# Editing a nanobody against a DUF2703 domain-containing protein

The surface this nanobody covers is made mostly of loops, with a little helix at one edge. It belongs to a DUF2703 domain-containing protein from the Bacteroidota/Chlorobiota group.

Target sequence: MVRVEVQYFRGCPNSDEMIRQVKEAIKDLDGVEYNEVLIETEELARKYGFRGSPTLLINGKDFEGMPIPPLASLSCRVYIKGLPTIEQIREKISSILENK

Starting nanobody: EVQLVESGGGLVRAGGSLRLSCAASLRTSSGSIVAMGWFRQDPGKEREFVAAIGWSSGSTSYPDSVKGRFTISKDNARNAVYLQMNNLKPEDTAVYYCAVFVLRPGEVLAHQYWGQGTQVTVSS

Predicted starting complex, target first:
């Protein structure tokens, strides 16, 4: 069972696009548990160690390896090389599912 | 290094309309605007998201509580955003804050900056 989570804040761009890409990446995969976490308060940002919107976690680990920031806050996360692609997401999840 | 000037608040009867405005000024070295938007705050609570617009894309986002009644728009030349609030309800009474999210050179998390707030009061 692979846990896939998107943490997001609706005030930032790219959140809807990441959610769409993740859903497409996992739609044909078995053994995946998918959650969306809406973070719209500073209290929730601190509770989750929010890395800015959007953030993709797979089994609790950031897709790009970004650590929990020392002072989590409501913020927008910019993906310099673009958002993870559907293919990149699918390959990572499939790799985890195959490694028993 | 980032300043926001808000205007347009006031007192209005339920069912009425108001238009909020906000202009941002940034020094060249501060970075680039990623998004602008509006939040509102009741006394004793944290700020609540109201509307946002992506600065390059023009994509808009709203919570269900205001969708269909509020419209955010922008003027990139003026670094300004506007919030048209229609069919106002007493529960829309709050201090409304303009926000700008600015990405500094070399960073991946945009920093948020807030205006001073403008009071909106909707009477029954």
């Amino acid at each position: 069972m692979v846990r896939v989570e998107v943490q997001y804040f609706r005030g930032c761009p790219n959140s809807d696009e990441m959610i769409r890409q993740v859903k497409e990446a996992i739609k044909d995969l078995d053994g995946v548990e998918y959650n969306e976490v809406l973070i719209e308060t500073e209290e929730l940002a601190r509770k989750y160690g929010f890395r800015g919107s959007p953030t993709l976690l797979i089994n609790g680990k950031d897709f790009e390896g970004m650590p929990i920031p020392p002072l989590a806050s409501l913020s927008c996360r910019v993906y310099i090389k673009g958002l993870p692609t559907i293919e990149q997401i699918r390959e990572k999840i499939s790799s985890i599912l195959e490694n028993k | 290094e980032v300043q926001l000037v808000e205007s347009g608040g006031g007192l209005v009867r339920a069912g009425g309309s108001l238009r909020l405005s906000c202009a941002a000024s940034l020094r060249t070295s501060s970075g680039s605007i990623v998004a602008m938007g509006w939040f509102r705050q009741d006394p004793g609570k944290e700020r609540e998201f109201v509307a946002a617009i992506g600065w390059s894309s023009g994509s808009t986002s709203y919570p269900d509580s205001v969708k269909g009644r509020f419209t955010i728009s922008k003027d990139n030349a003026r670094n300004a955003v506007y919030l048209q609030m229609n069919n106002l309800k007493p529960e829309d009474t709050a201090v409304y804050y303009c926000a700008v999210f600015v990405l500094r050179p070399g960073e991946v998390l945009a920093h948020q900056y807030w205006g001073q707030g403008t009071q909106v009061t909707v009477s029954s």

The structures and binding effects here are all predictions from modelled interfaces, and none is measured. Numbering runs sequentially along each chain, without an antibody scheme.

At the start, the binder's CDR1, CDR2 and framework cover the target's Phe9 to Pro13 loop, while CDR3 runs along target Leu74 to Val78. Every edit is to the binder, and each variant is built on and compared with the current lead, initially the starting design.

## Leu103Phe and Leu109His

The Leu103Phe, Leu109His form is predicted to grip the target far less tightly. In the lead, these CDR3 leucines rest against the target, Leu103 on Val78 and Leu109 on Met66 and Arg77. The variant has no reliable pose. Rigid rings may fit poorly here, but either edit could be responsible.

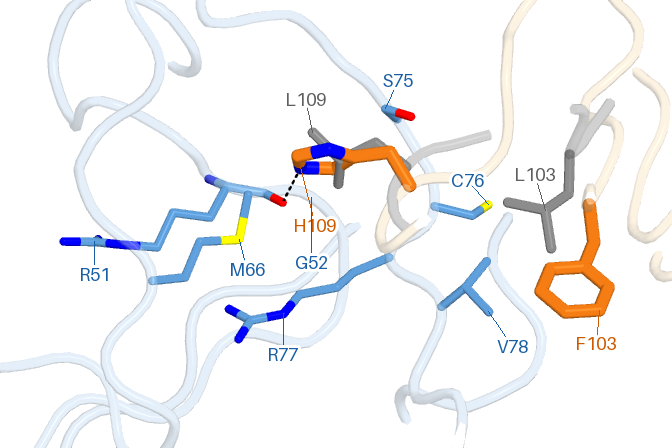
Leu103Phe and Leu109His near target Met66, Arg77 and Val78, with old side chains gray, new ones orange and target residues blue. Dashes in these pictures mark polar contacts in a single prediction; a bond that most other predictions lack is treated as absent in the text.

## Ala35Ser

Under Ala35Ser, predicted affinity rises sharply. In CDR1, Ala35 only grazes target Gly11 and Pro13, whereas serine hydrogen bonds to the Gly11 backbone. A hydroxyl adds little bulk and seems to suit this close approach, even though some contacts disappear elsewhere, including binder Ser61's bond to target Arg10. This variant becomes the current lead.

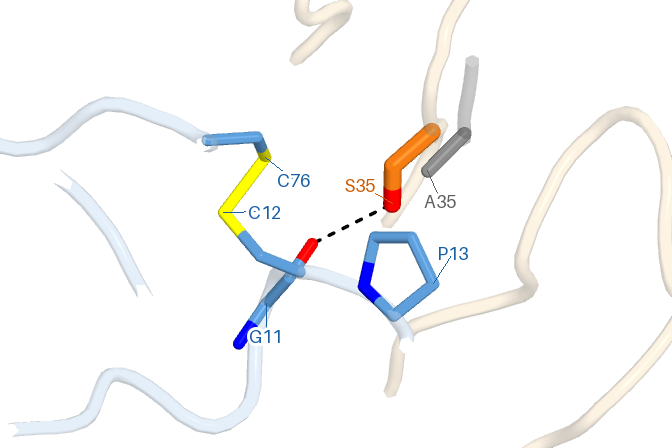
Ala35Ser beside target Gly11, Cys12 and Pro13.

## Gln112Leu

Were the binder to take on Gln112Leu, we would expect essentially no change in binding. This CDR3 glutamine hydrogen bonds to target Glu42 and leans on target Leu74. Leucine keeps only the Leu74 contact, so the bond looks dispensable, or is offset by nonpolar packing. The lead keeps glutamine.

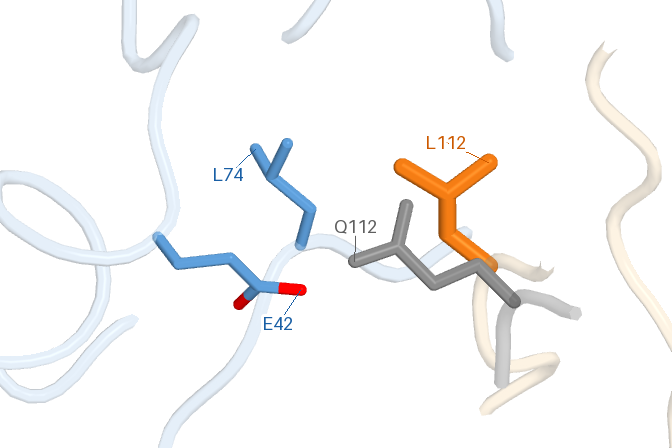
Gln112Leu with target Glu42 and Leu74.

## Phe101Asn and Leu109Asn

Phe101Asn with Leu109Asn is predicted to make a much worse binder. In CDR3, Phe101 lies against target Phe9, Ser75 and Cys76, but asparagine merely brushes Cys76. Asn109 trades packing on target Met66 and Arg77 for a bond to the target's Arg51 backbone, and binder Ser35 loses its bond. Small amides apparently cannot replace so much nonpolar surface, though their separate costs are unknown.

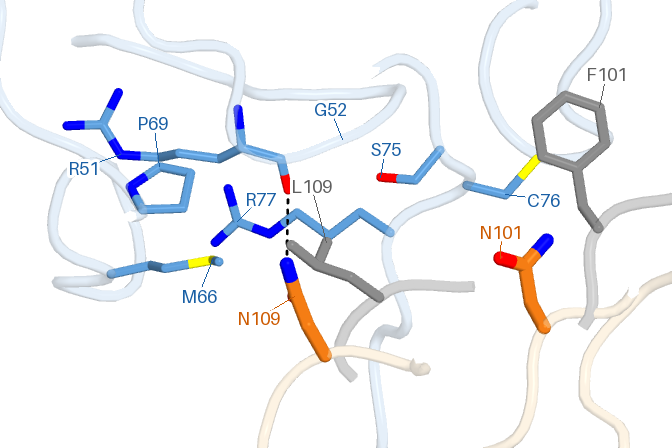
Phe101Asn and Leu109Asn among target Arg51, Met66, Cys76 and Arg77.

## Leu109Ile and His111Trp

With Leu109Ile and His111Trp, the modelled binder is looser than the current lead. Isoleucine still reaches target Met66 but loses Arg77. Further along CDR3, histidine's hydrogen bond to target Ser73 gives way to tryptophan packing on Ser73 and Ser75. Either the altered branching or the missing bond could explain the decline, and the pair is dropped.

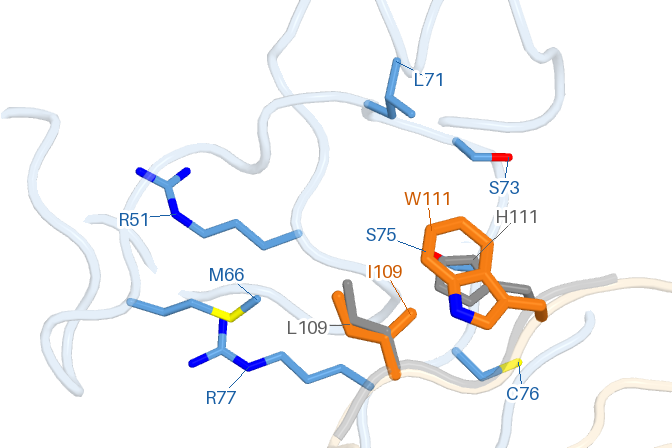
Leu109Ile and His111Trp near target Met66, Ser73, Ser75 and Arg77.

## Ser32Ile

The Ser32Ile form is predicted to hold the target about as tightly as the lead. Neither residue at this CDR1 position makes lasting contact with the target, so the added hydrocarbon presumably has nothing to bury against. Serine stays.

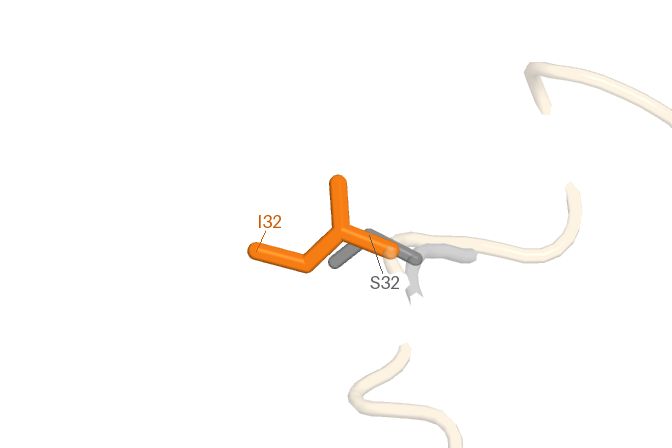
Ser32Ile, with no target residue near enough to draw.

## Phe101Glu and Ala110Val

Under Phe101Glu and Ala110Val, computed affinity falls steeply. No dependable pose emerges. Glutamate puts a charge where the ring meets target Phe9, Ser75 and Cys76, while valine adds bulk where the binder's backbone bonds to that of Cys76. Both are plausible problems, and this variant cannot separate them.

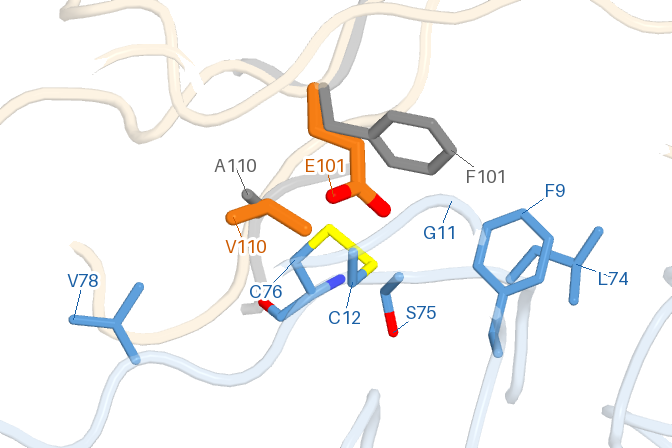
Phe101Glu and Ala110Val laid onto the earlier design's pose, near target Phe9, Ser75 and Cys76.

## Phe101Trp

Adopting Phe101Trp is expected to improve binding. Tryptophan keeps the packing on target Phe9, Ser75 and Cys76 and adds a hydrogen bond to the target's Leu74 backbone. The indole offers a broad aromatic face plus an NH donor, which probably explains the fit.

The framework gains too, with binder Phe39 reaching target Leu74 and binder Phe49 returning to target Phe9. Binder Ser61 also recovers its bond to target Arg10. This is the new lead.

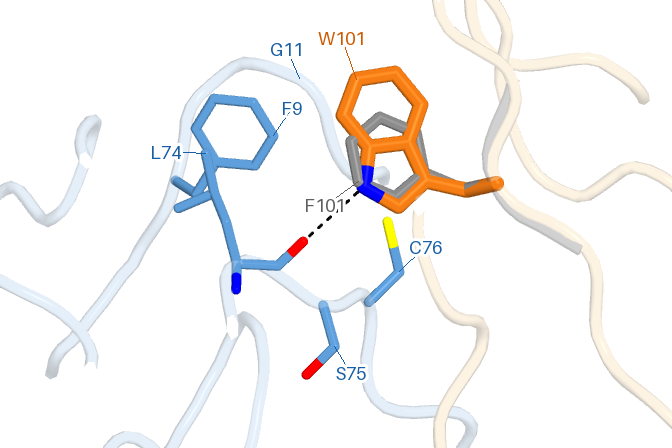
Phe101Trp with target Phe9, Leu74, Ser75 and Cys76.

## Trp101Glu

Trp101Glu is predicted to give a far poorer binder. With the ring that meets target Phe9 and Leu74 to Cys76 gone, the model cannot place the nanobody confidently. Glutamate alone is therefore enough to do the damage, probably because it removes aromatic surface and brings a charge into a largely nonpolar site.

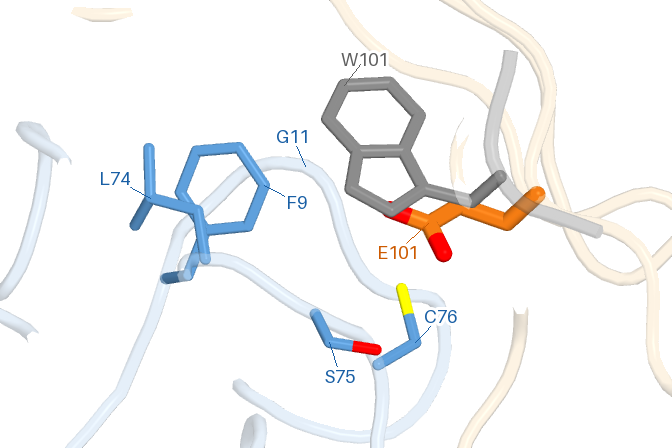
Trp101Glu near target Phe9, Leu74 and Cys76.

## Val108Pro and Leu109Pro

Val108Pro with Leu109Pro leaves the modelled complex much looser than the current lead. Binder Val108 pairs backbone to backbone with target Val78, whereas Pro108 makes no consistent contact. Pro109 touches target Ser75 in place of Met66 and Arg77. Proline lacks a backbone NH and restricts the chain, so the pair likely distorts this stretch of CDR3.

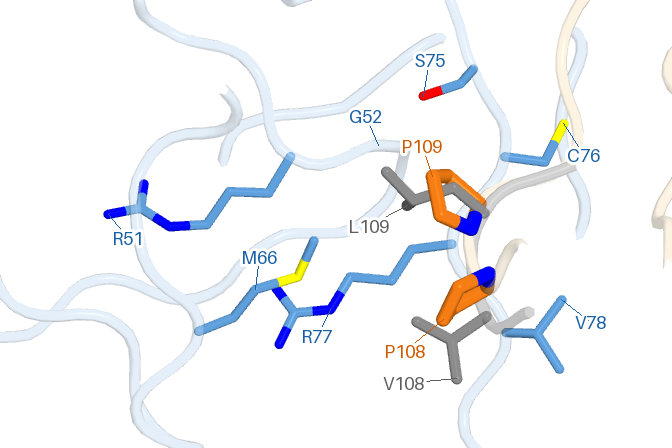
Val108Pro and Leu109Pro alongside target Met66, Ser75, Arg77 and Val78.

## Ala52His

The Ala52His form has a far weaker predicted grip. This CDR2 alanine sits directly against target Gly11, and with histidine no convincing pose is found. Glycine lets a partner come very close to the backbone, probably leaving room for a methyl group but not for an imidazole ring.

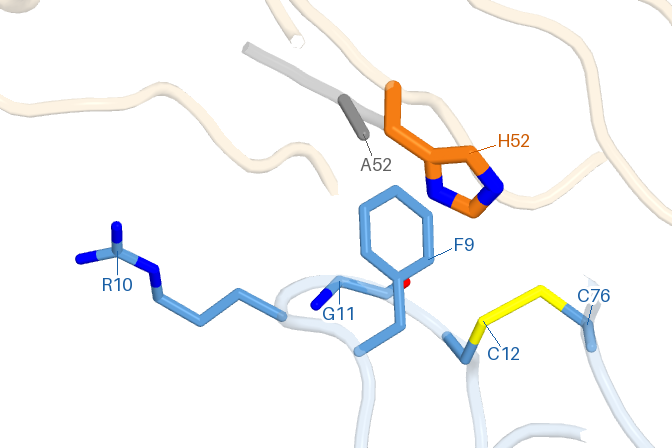
Ala52His near target Arg10, Gly11 and Cys12.

## Ala110Gly

Under Ala110Gly, predicted affinity drops a long way. Yet the backbone bond to target Cys76 survives, and only binder Phe49's contact with target Glu40 goes. The contacts do not explain so large a loss. One possibility is that glycine makes CDR3 more flexible and costlier to hold in its bound shape.

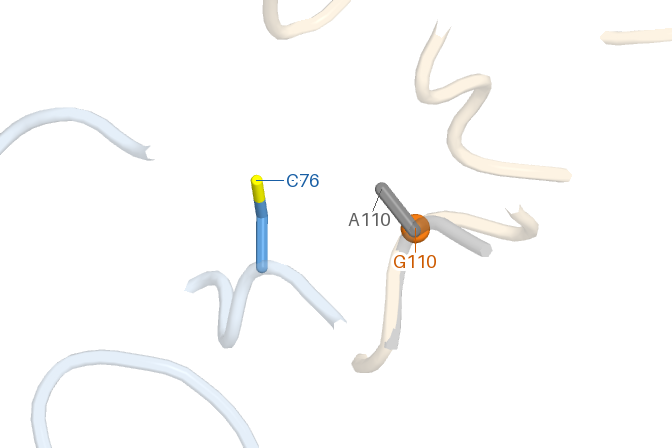
Ala110Gly beside target Cys76.

## Ser35Met

Switching to Ser35Met would weaken binding, according to the model. Methionine exchanges the hydrogen bond to target Gly11 for packing on Phe9, Gly11 and Cys12. Meanwhile binder Phe49 and Ala52 lose Gly11, and binder Val34 loses target Cys76. The longer side chain seems to win its contacts by displacing its neighbours.

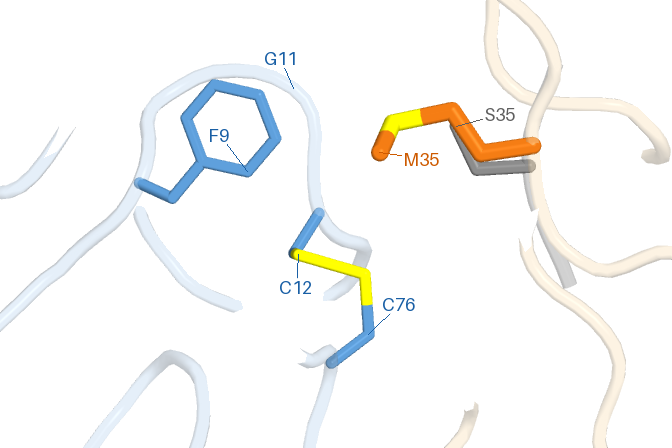
Ser35Met with target Phe9, Gly11 and Cys12.

## Val108Ile

Val108Ile is probably neutral, going by the prediction. The backbone bond to target Val78 persists, and the extra carbon reaches target Ile80 without evident benefit. That fits a position contributing mainly through its backbone, and the lead retains valine.

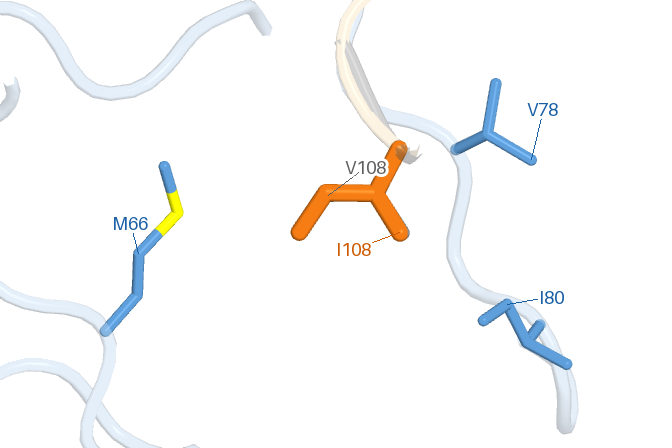
Val108Ile near target Val78 and Ile80.

## Ser35Ile and Gln112Asp

With Ser35Ile and Gln112Asp, binding is expected to be much looser than in the current lead. Isoleucine contacts target Gly11, Cys12 and Cys76 but cannot make serine's hydrogen bond, and binder Trp101 loses Cys76. Gln112, by now only skimming target Glu42 and Leu74, becomes a negative charge near Glu42. Crowding and repulsion may both contribute.

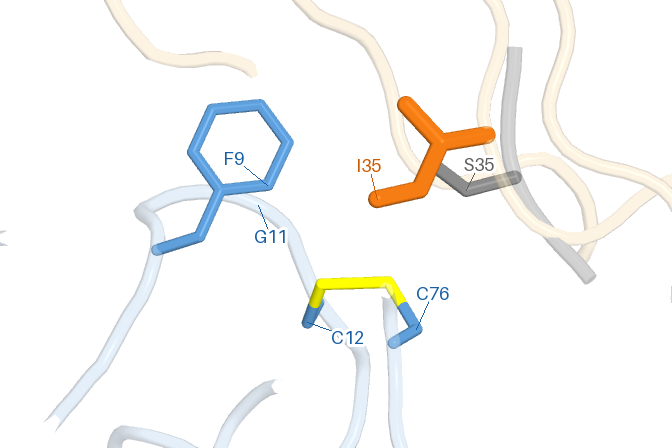
Ser35Ile among target Phe9, Gly11, Cys12 and Cys76.

## Ser35Asn

The Ser35Asn form is computed to hold on far less tightly. Asparagine keeps a hydrogen bond to the target's Gly11 backbone and adds contact with Pro13, while binder Val34 loses target Cys76. These modest shifts hardly account for the size of the drop. Still, every residue larger than serine tried here appears in a poorer variant, suggesting that size matters as well as the bond.

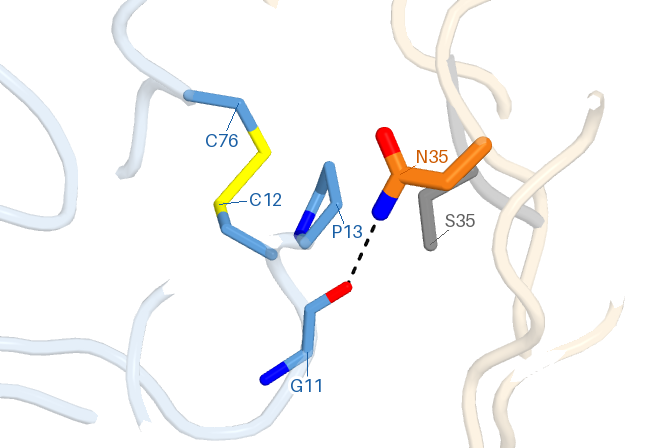
Ser35Asn beside target Gly11, Cys12 and Pro13.

## Gly54Phe and Gln112Leu

Under Gly54Phe and Gln112Leu, predicted affinity moves upward. In CDR2, Gly54 has no regular partner, whereas phenylalanine covers target Gly11, Cys12 and Pro13, a nonpolar turn well suited to a flat ring. Leu112 settles against target Leu74, where glutamine makes only glancing contact.

Gln112Leu alone is neutral on an earlier lead, which points toward Phe54, but Gly54Phe is never tested by itself. Both edits enter the current lead.

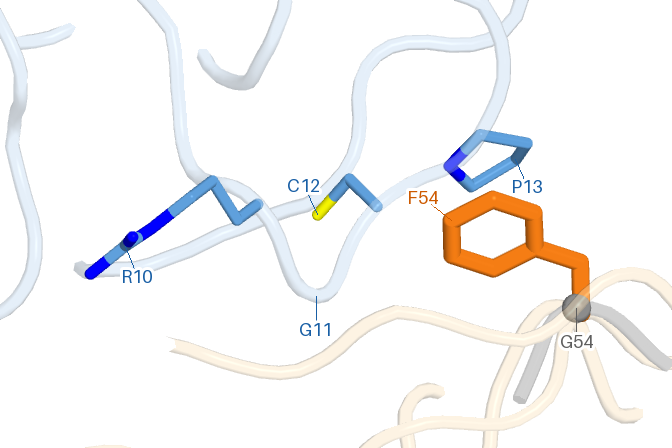
Gly54Phe and Gln112Leu, with target Arg10, Gly11, Cys12 and Pro13 drawn.

## Ser61Tyr

Were the binder to carry Ser61Tyr, predicted binding would stay about the same. This CDR2 serine hydrogen bonds to the backbone of target Arg10, while tyrosine lies against that residue instead. The two interactions appear roughly interchangeable, and serine is kept.

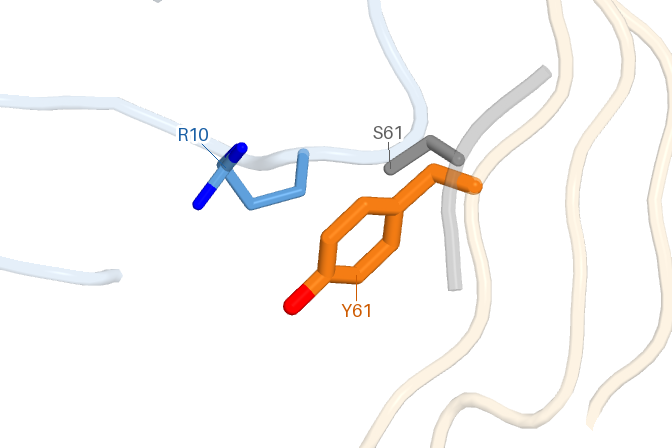
Ser61Tyr next to target Arg10.

## The best design and what this target favors

The best design carries Ala35Ser, Gly54Phe, Phe101Trp and Gln112Leu. Its interface is confidently modelled, and it is predicted to bind far better than the starting nanobody.

Final sequence: EVQLVESGGGLVRAGGSLRLSCAASLRTSSGSIVSMGWFRQDPGKEREFVAAIFWSSGSTSYPDSVKGRFTISKDNARNAVYLQMNNLKPEDTAVYYCAVWVLRPGEVLAHLYWGQGTQVTVSS

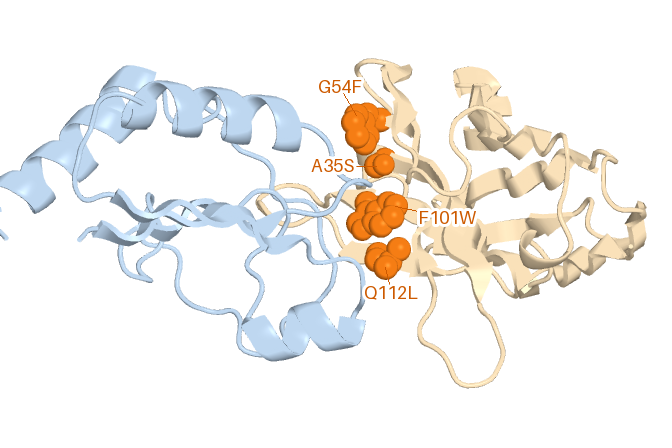
The final complex, with the target pale blue, the binder pale orange and side chains that differ from the start as orange spheres.

Around the target's Phe9 to Pro13 loop, the predictions favor small residues where the chains come closest: serine at binder position 35, bonding to the Gly11 backbone, and alanine at 52. Rings suit the surrounding surface, with the binder's Phe49 over Phe9 to Gly11 and probably Phe54 over Gly11 to Pro13.

Along target Leu74 to Val78, they favor tryptophan at binder position 101, which combines packing with a hydrogen bond. They also favor keeping the backbone pairing through binder positions 108 and 110, with valine or isoleucine at the first and alanine at the second. Binder Leu103 and Leu109 look worth preserving, although that evidence comes only from paired edits. Binder positions 32, 61 and 112 tolerate some change.

The predictions argue against bulk at binder positions 35 and 52, glutamate at 101, glycine at 110 and prolines across 108 and 109. Less certainly, they also discourage a negative charge at binder position 112, next to the target's Glu42.